# Side-chain changes in a minibinder against the Potato virus M peptidase domain

The target was the Peptidase C23 domain of the RNA replication polyprotein of Potato virus M.

Target sequence: LRNGCVIESVAQALGTRNADILAVVEERCCEEVVESVQAGLGLNLHHVEIVLQCFDIVGHCNLGDKEITLNAGGKMPFCFDISDEHMSFCG

The starting binder, a helical protein of 94 residues: HLSLLSRAARNQLRAARKFTRHFSKALAKMTASEMRDAIRFFQSLRRIAKESLAKAEKGDSPEAKRLTRRAKQDIGSFNFNINILNELLARMAS

The site on the target combined helices bearing Glu31, Glu32, Glu35, Leu45, His46 and Glu49, strands bearing Leu63, Lys66 through Leu70, and Ile82, and loops bearing Leu1, Asn44, Asp84 and Glu85. The binder met it mainly with helices 1 and 3.

All structures and binding effects described here came from computation, not experiment. Each trial added mutations to the current lead, the best binder up to that point, and was judged against it.

## Trial 1: F23L, E34T, Q73N, M92E

Together, F23L, E34T, Q73N and M92E left predicted affinity about the same. On helix 3, the shorter Asn73 still lay against the target's Glu32 and added a hydrogen bond to it, while the binder's Arg69 gained salt bridges with the target's Glu31 and Glu35. The other mutated positions had marginal contact at most. A backbone hydrogen bond from the binder's Ala28 to the target's Lys66 disappeared, perhaps offsetting the gains. The starting design remained the current lead.

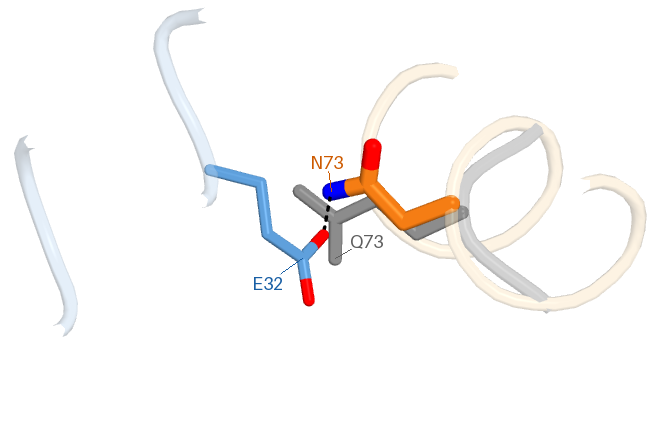
Q73N beside the target's Glu32, with the old side chain in gray, the new one in orange and the target in blue. Here and below, any dashes link polar atoms that lie close in one sampled model; the description keeps to bonds found in a majority of the models.

## Trial 2: L4F, K25R, S77D, R91K

The variant with L4F, K25R, S77D and R91K came out behind in the prediction and was dropped. The binder's Arg25 formed salt bridges with the target's Asp84 and Glu85, but there were possible costs. The new Asp77 hydrogen-bonded to the target's His46 while sitting near the like charge of Glu32, and Lys91 lacked the arginine's hydrogen bond to the target's Thr69. No single mutation could be blamed.

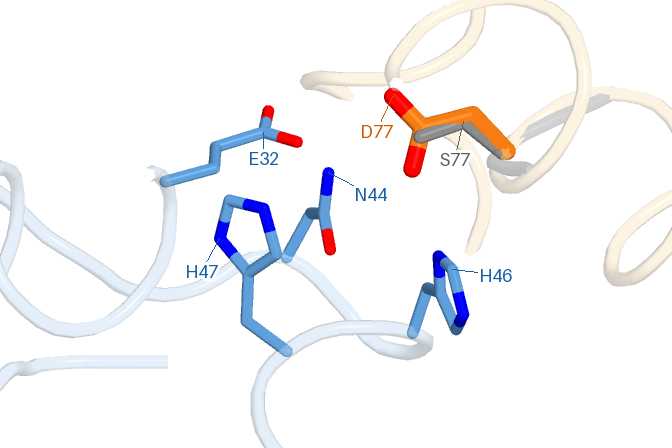
S77D with the target's Glu32, Asn44, His46 and His47.

## Trial 3: T20N, M30D

With T20N and M30D, computed binding went down sharply, and neither was kept. The binder's Thr20 had rested against the target's Asn44, and its loop residue Met30 had made a backbone hydrogen bond to the target's Lys66. The variant could not be placed reliably on the target, so its contacts offered no explanation.

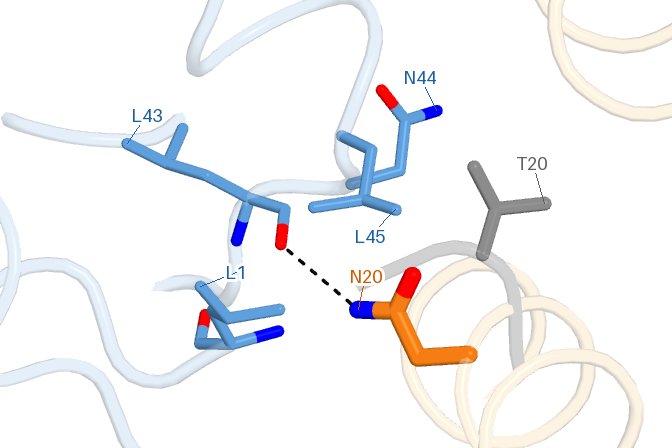
T20N near the target's Leu43, Asn44 and Leu45, with the old binder laid onto the new pose.

## Trial 4: N83R, M92E

Predicted affinity increased with N83R and M92E, and both entered the current lead. On helix 3, Asn83 had made no lasting contact, whereas the long, positive Arg83 formed a salt bridge with the target's Glu49. The binder's Glu92 only grazed the target's Lys66. The new charge pair was a plausible explanation, although neither mutation was tested alone.

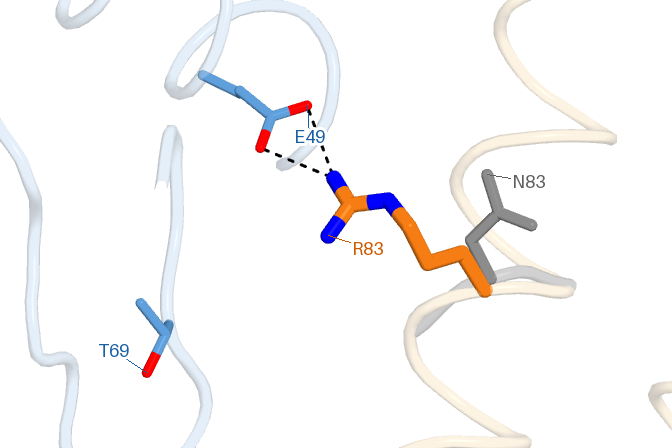
N83R with the target's Glu49 and Thr69.

## Trial 5: T20H, A28Q, S77H, E92Y

A binder carrying T20H, A28Q, S77H and E92Y was predicted to bind more weakly and was set aside. The larger side chains added contacts, including hydrogen bonds from Gln28, His77 and Tyr92 to the target's Asp84, Glu32 and Glu67 backbone, respectively. However, the binder's Leu27 and Met30 lost their backbone hydrogen bonds to the target's Lys66. The added bulk may have shifted the end of helix 1 against that strand.

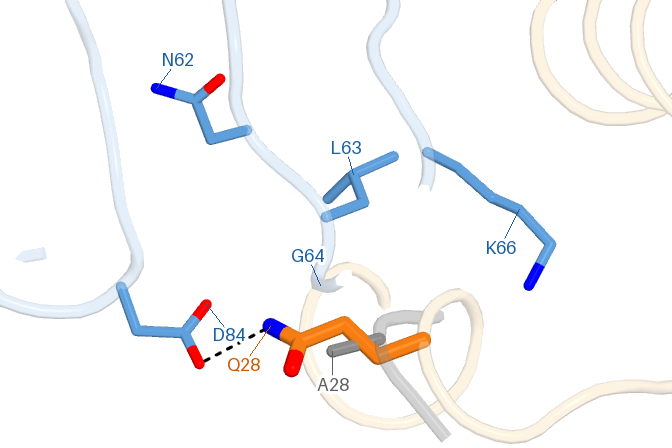
A28Q with the target's Leu63, Gly64, Lys66 and Asp84.

## Trial 6: M30Q, F80K

M30Q and F80K made the design far less likely to bind, by the model, and were discarded. The binder's Phe80 had nestled among the target's Leu45, His46, Glu49 and Leu70. A charged lysine would probably suit that partly hydrophobic patch less well than an aromatic ring. Still, no dependable structure of the complex emerged, and the loop mutation at position 30 could also have contributed.

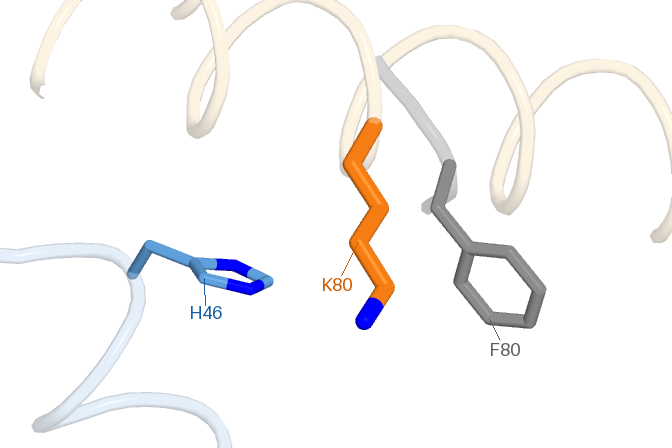
F80K near the target's His46, with the old binder laid onto the new pose.

## Trial 7: R70Q, Q73N, S77D, R91K

With R70Q, Q73N, S77D and R91K, computed binding went up, and all four were carried forward. Where the binder's Ser77 had only brushed the target's Asn44 and His46, Asp77 hydrogen-bonded to them, as suits a carboxylate facing polar donors. The new Asn73 added a hydrogen bond to the target's Glu32. Position 91 traded a salt bridge with the target's Glu67 for a hydrogen bond to its backbone, and position 70 made no stable contact. Three of these mutations had appeared in trial 1 or 2 without a net gain, so the accompanying residues seemed to matter.

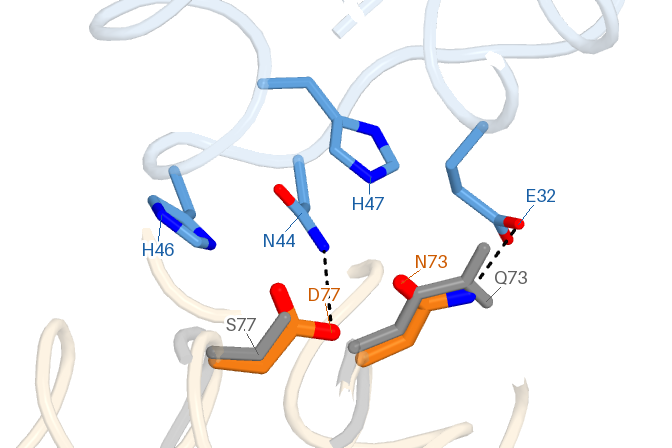
S77D and Q73N with the target's Glu32, Asn44, His46 and His47.

## Trial 8: R69N, N73R

The pair R69N and N73R came out about level in the prediction, so the current lead stood. The binder lost the salt bridges from Arg69 to the target's Glu31, Glu32 and Glu35, while its new Arg73 paired with the latter two. Positive charge one helical turn along apparently served this acidic patch about as well. The binder's Asp77 also lost its hydrogen bond to the target's Asn44.

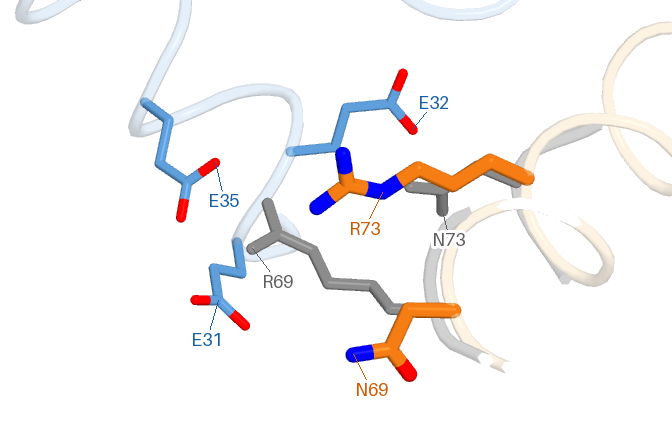
N73R and R69N with the target's Glu31, Glu32 and Glu35.

## Trial 9: K25R

K25R alone made little difference to predicted affinity and was not adopted. On helix 1, Lys25 had skimmed the target's Asp84, and arginine formed salt bridges with that residue and neighbouring Glu85. Meanwhile, the target's Glu32 lost its salt bridge with the binder's Arg69 and lay close to the binder's negative Asp77. These changes may have cancelled out.

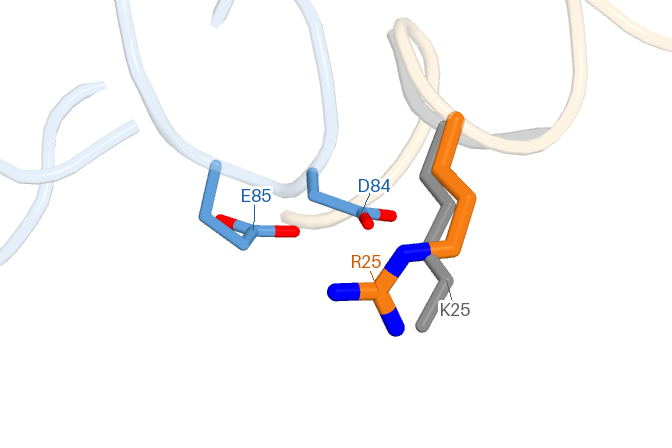
K25R with the target's Asp84 and Glu85.

## Trial 10: S24I, D77Q

Predicted affinity decreased greatly with S24I and D77Q, leaving the current lead unchanged. The binder's Ile24 reached beyond the target's Leu45 to Leu1 and Ile82 through Asp84, but helix 1 lost contacts with the target's Asn44, Glu85 and Lys66. The branched side chain may have wedged the helix out of place. The new Gln77 also touched the target's His46 without hydrogen-bonding to it, so either mutation could have been responsible.

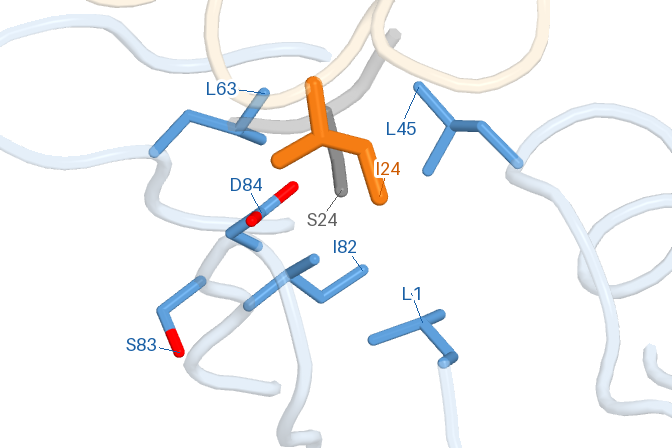
S24I with the target's Leu1, Leu45, Leu63, Ile82, Ser83 and Asp84.

## Trial 11: S3N

S3N came out slightly ahead in the prediction and joined the current lead. Neither serine nor asparagine at this loop position made sustained contact with the target, and the binder's Arg69 lost its salt bridge to the target's Glu32. The contacts did not explain the small gain.

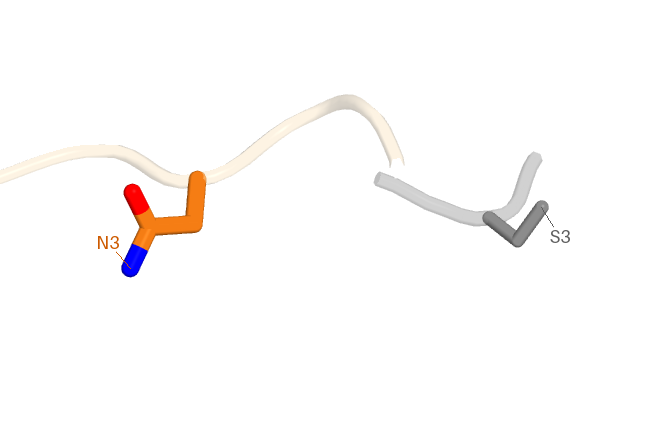
S3N, with the old binder laid onto the new pose and no target residue near enough to draw.

## Trial 12: L27Y, D77Y, L88V, K91I

After L27Y, D77Y, L88V and K91I, the design was much less likely to bind, by the model, and went no further. All four positions had been at the interface: 77 at the target's Asn44 and His46, and the others along its strand from Lys66 to Ile68. Tyrosines might have crowded the site, and an isoleucine side chain cannot hydrogen-bond, but the modelled complex was too uncertain to check either idea.

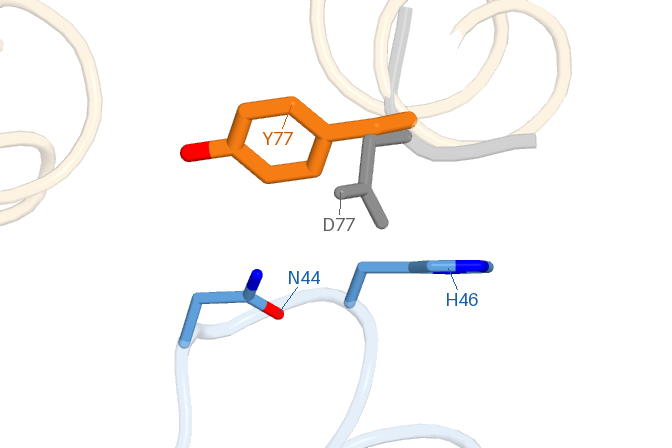
D77Y with the target's Asn44 and His46.

## Trial 13: R83Q, L88E

R83Q and L88E sent computed binding steeply down and were rejected. The binder's neutral Gln83 gave up the salt bridge to the target's Glu49. Its Glu88 still lay against the target's Lys66 and Ile68, but put a charge beside a hydrophobic side chain that leucine had probably suited better. Helix 1 also lost hydrogen bonds to the target's Glu85 and Lys66, while gaining others to Asp84.

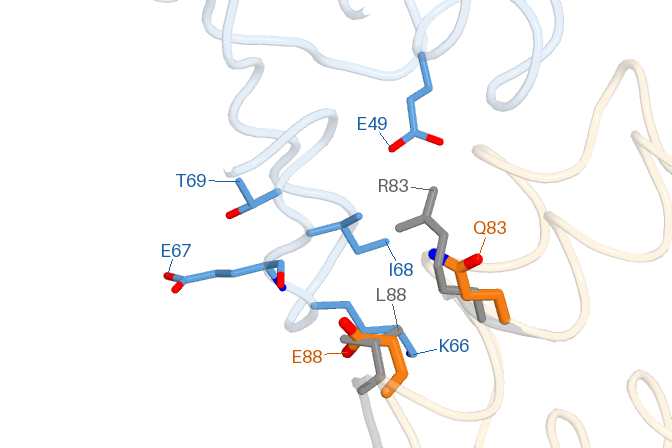
L88E and R83Q with the target's Glu49, Lys66 and Ile68.

## Trial 14: K91L

The K91L variant was predicted to bind far more weakly, so lysine stayed. The binder's Lys91 had hydrogen-bonded to the backbone of the target's Glu67, whereas leucine, with no side-chain donor, scarcely reached that residue. The binder's Thr20, His22 and Ala28 lost contacts too. This single mutation suggested that a long, polar side chain at position 91 helped seat the whole binder.

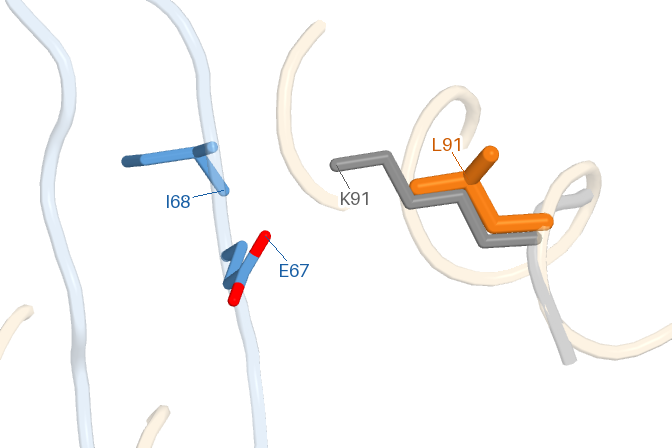
K91L with the target's Glu67 and Ile68.

## Trial 15: D77T, E92A

The combination of D77T and E92A came out far behind in the prediction and was not retained. The binder's Thr77 kept the hydrogen bond to the target's His46 but not to Asn44, and its Ala92 lost a faint contact with the target's Lys66. Helix 1 shed the same contacts as in trial 14. Since the Asn44 bond had vanished in trial 8 without net cost, the wider rearrangement may have mattered more.

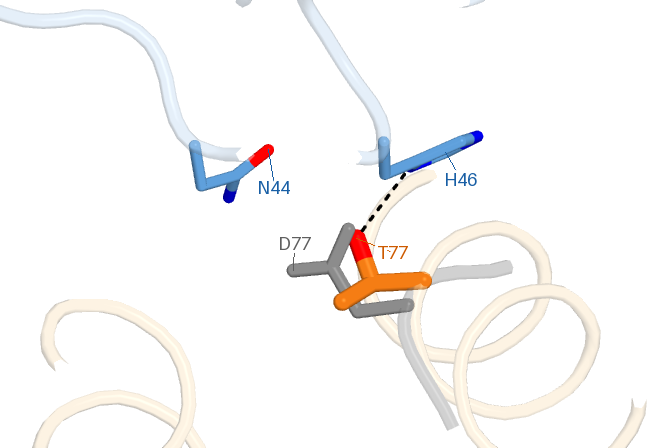
D77T with the target's Asn44 and His46.

## Trial 16: T20S, N73F

With T20S and N73F, predicted affinity decreased, and the current lead was kept. The binder's Ser20 hydrogen-bonded to the target's Asn44. Its Phe73 spread over the target's Glu32, His46, His47 and Ile50 but gave up the hydrogen bond to Glu32. Nearby, the binder's Arg69 and Asp77 lost their bonds to the target's Glu35 and Asn44, respectively. The extra packing apparently did not repay the disturbed polar network.

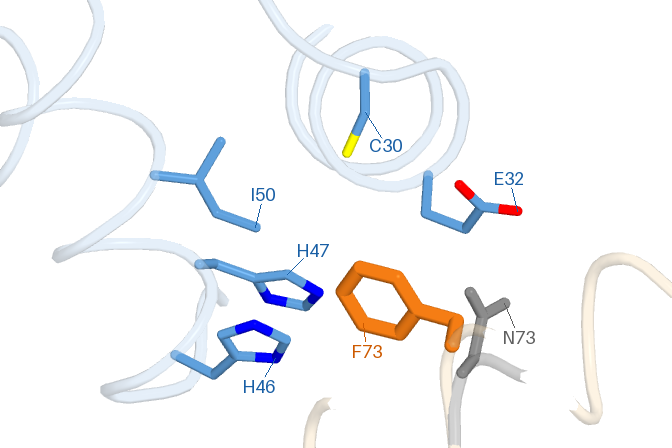
N73F with the target's Glu32, His46, His47 and Ile50.

## What the target wants from a binder

The best design was that of trial 11, carrying S3N, R70Q, Q73N, S77D, N83R, R91K and M92E. It was predicted to bind far more tightly than the start, with a confidently modelled interface.

Final sequence: HLNLLSRAARNQLRAARKFTRHFSKALAKMTASEMRDAIRFFQSLRRIAKESLAKAEKGDSPEAKRLTRQAKNDIGDFNFNIRILNELLAKEAS

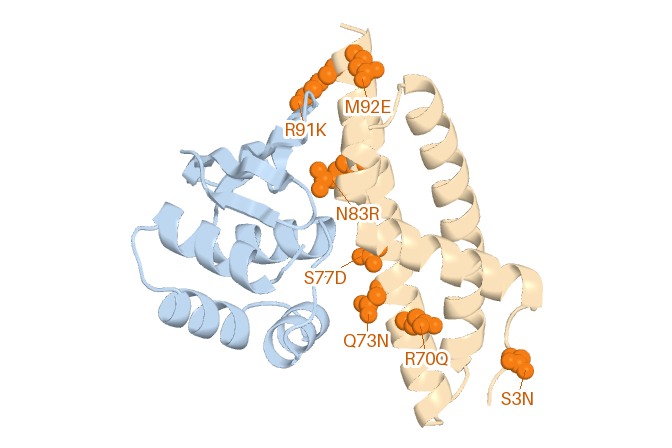
The final complex, with the target in pale blue, the binder in pale orange and side chains that differ from the start as orange spheres.

The predictions favored a helix 3 that matched the target's chemistry along its length. The binder's Arg69 and Arg83 supplied positive charge to the target's glutamates, while its Asn73 and Asp77 offered short hydrogen-bonding side chains to the target's Glu32, Asn44 and His46. Hydrophobic packing came from the binder's Phe80 and Leu88, and its Lys91 reached the backbone of the target's Glu67. Of these positions, only 91 was tested alone.

On helix 1 and the following loop, the predictions favored keeping small residues at 24 and 28, His22 bonded to the target's Glu85, and backbone hydrogen bonds from 27, 28 and 30 to the target's Lys66. They argued against leucine at 91 and, less directly, against charge at 80 or 88 and bulk at 24, 28 or 77. Extra contacts tended to bring no predicted benefit when they displaced existing ones.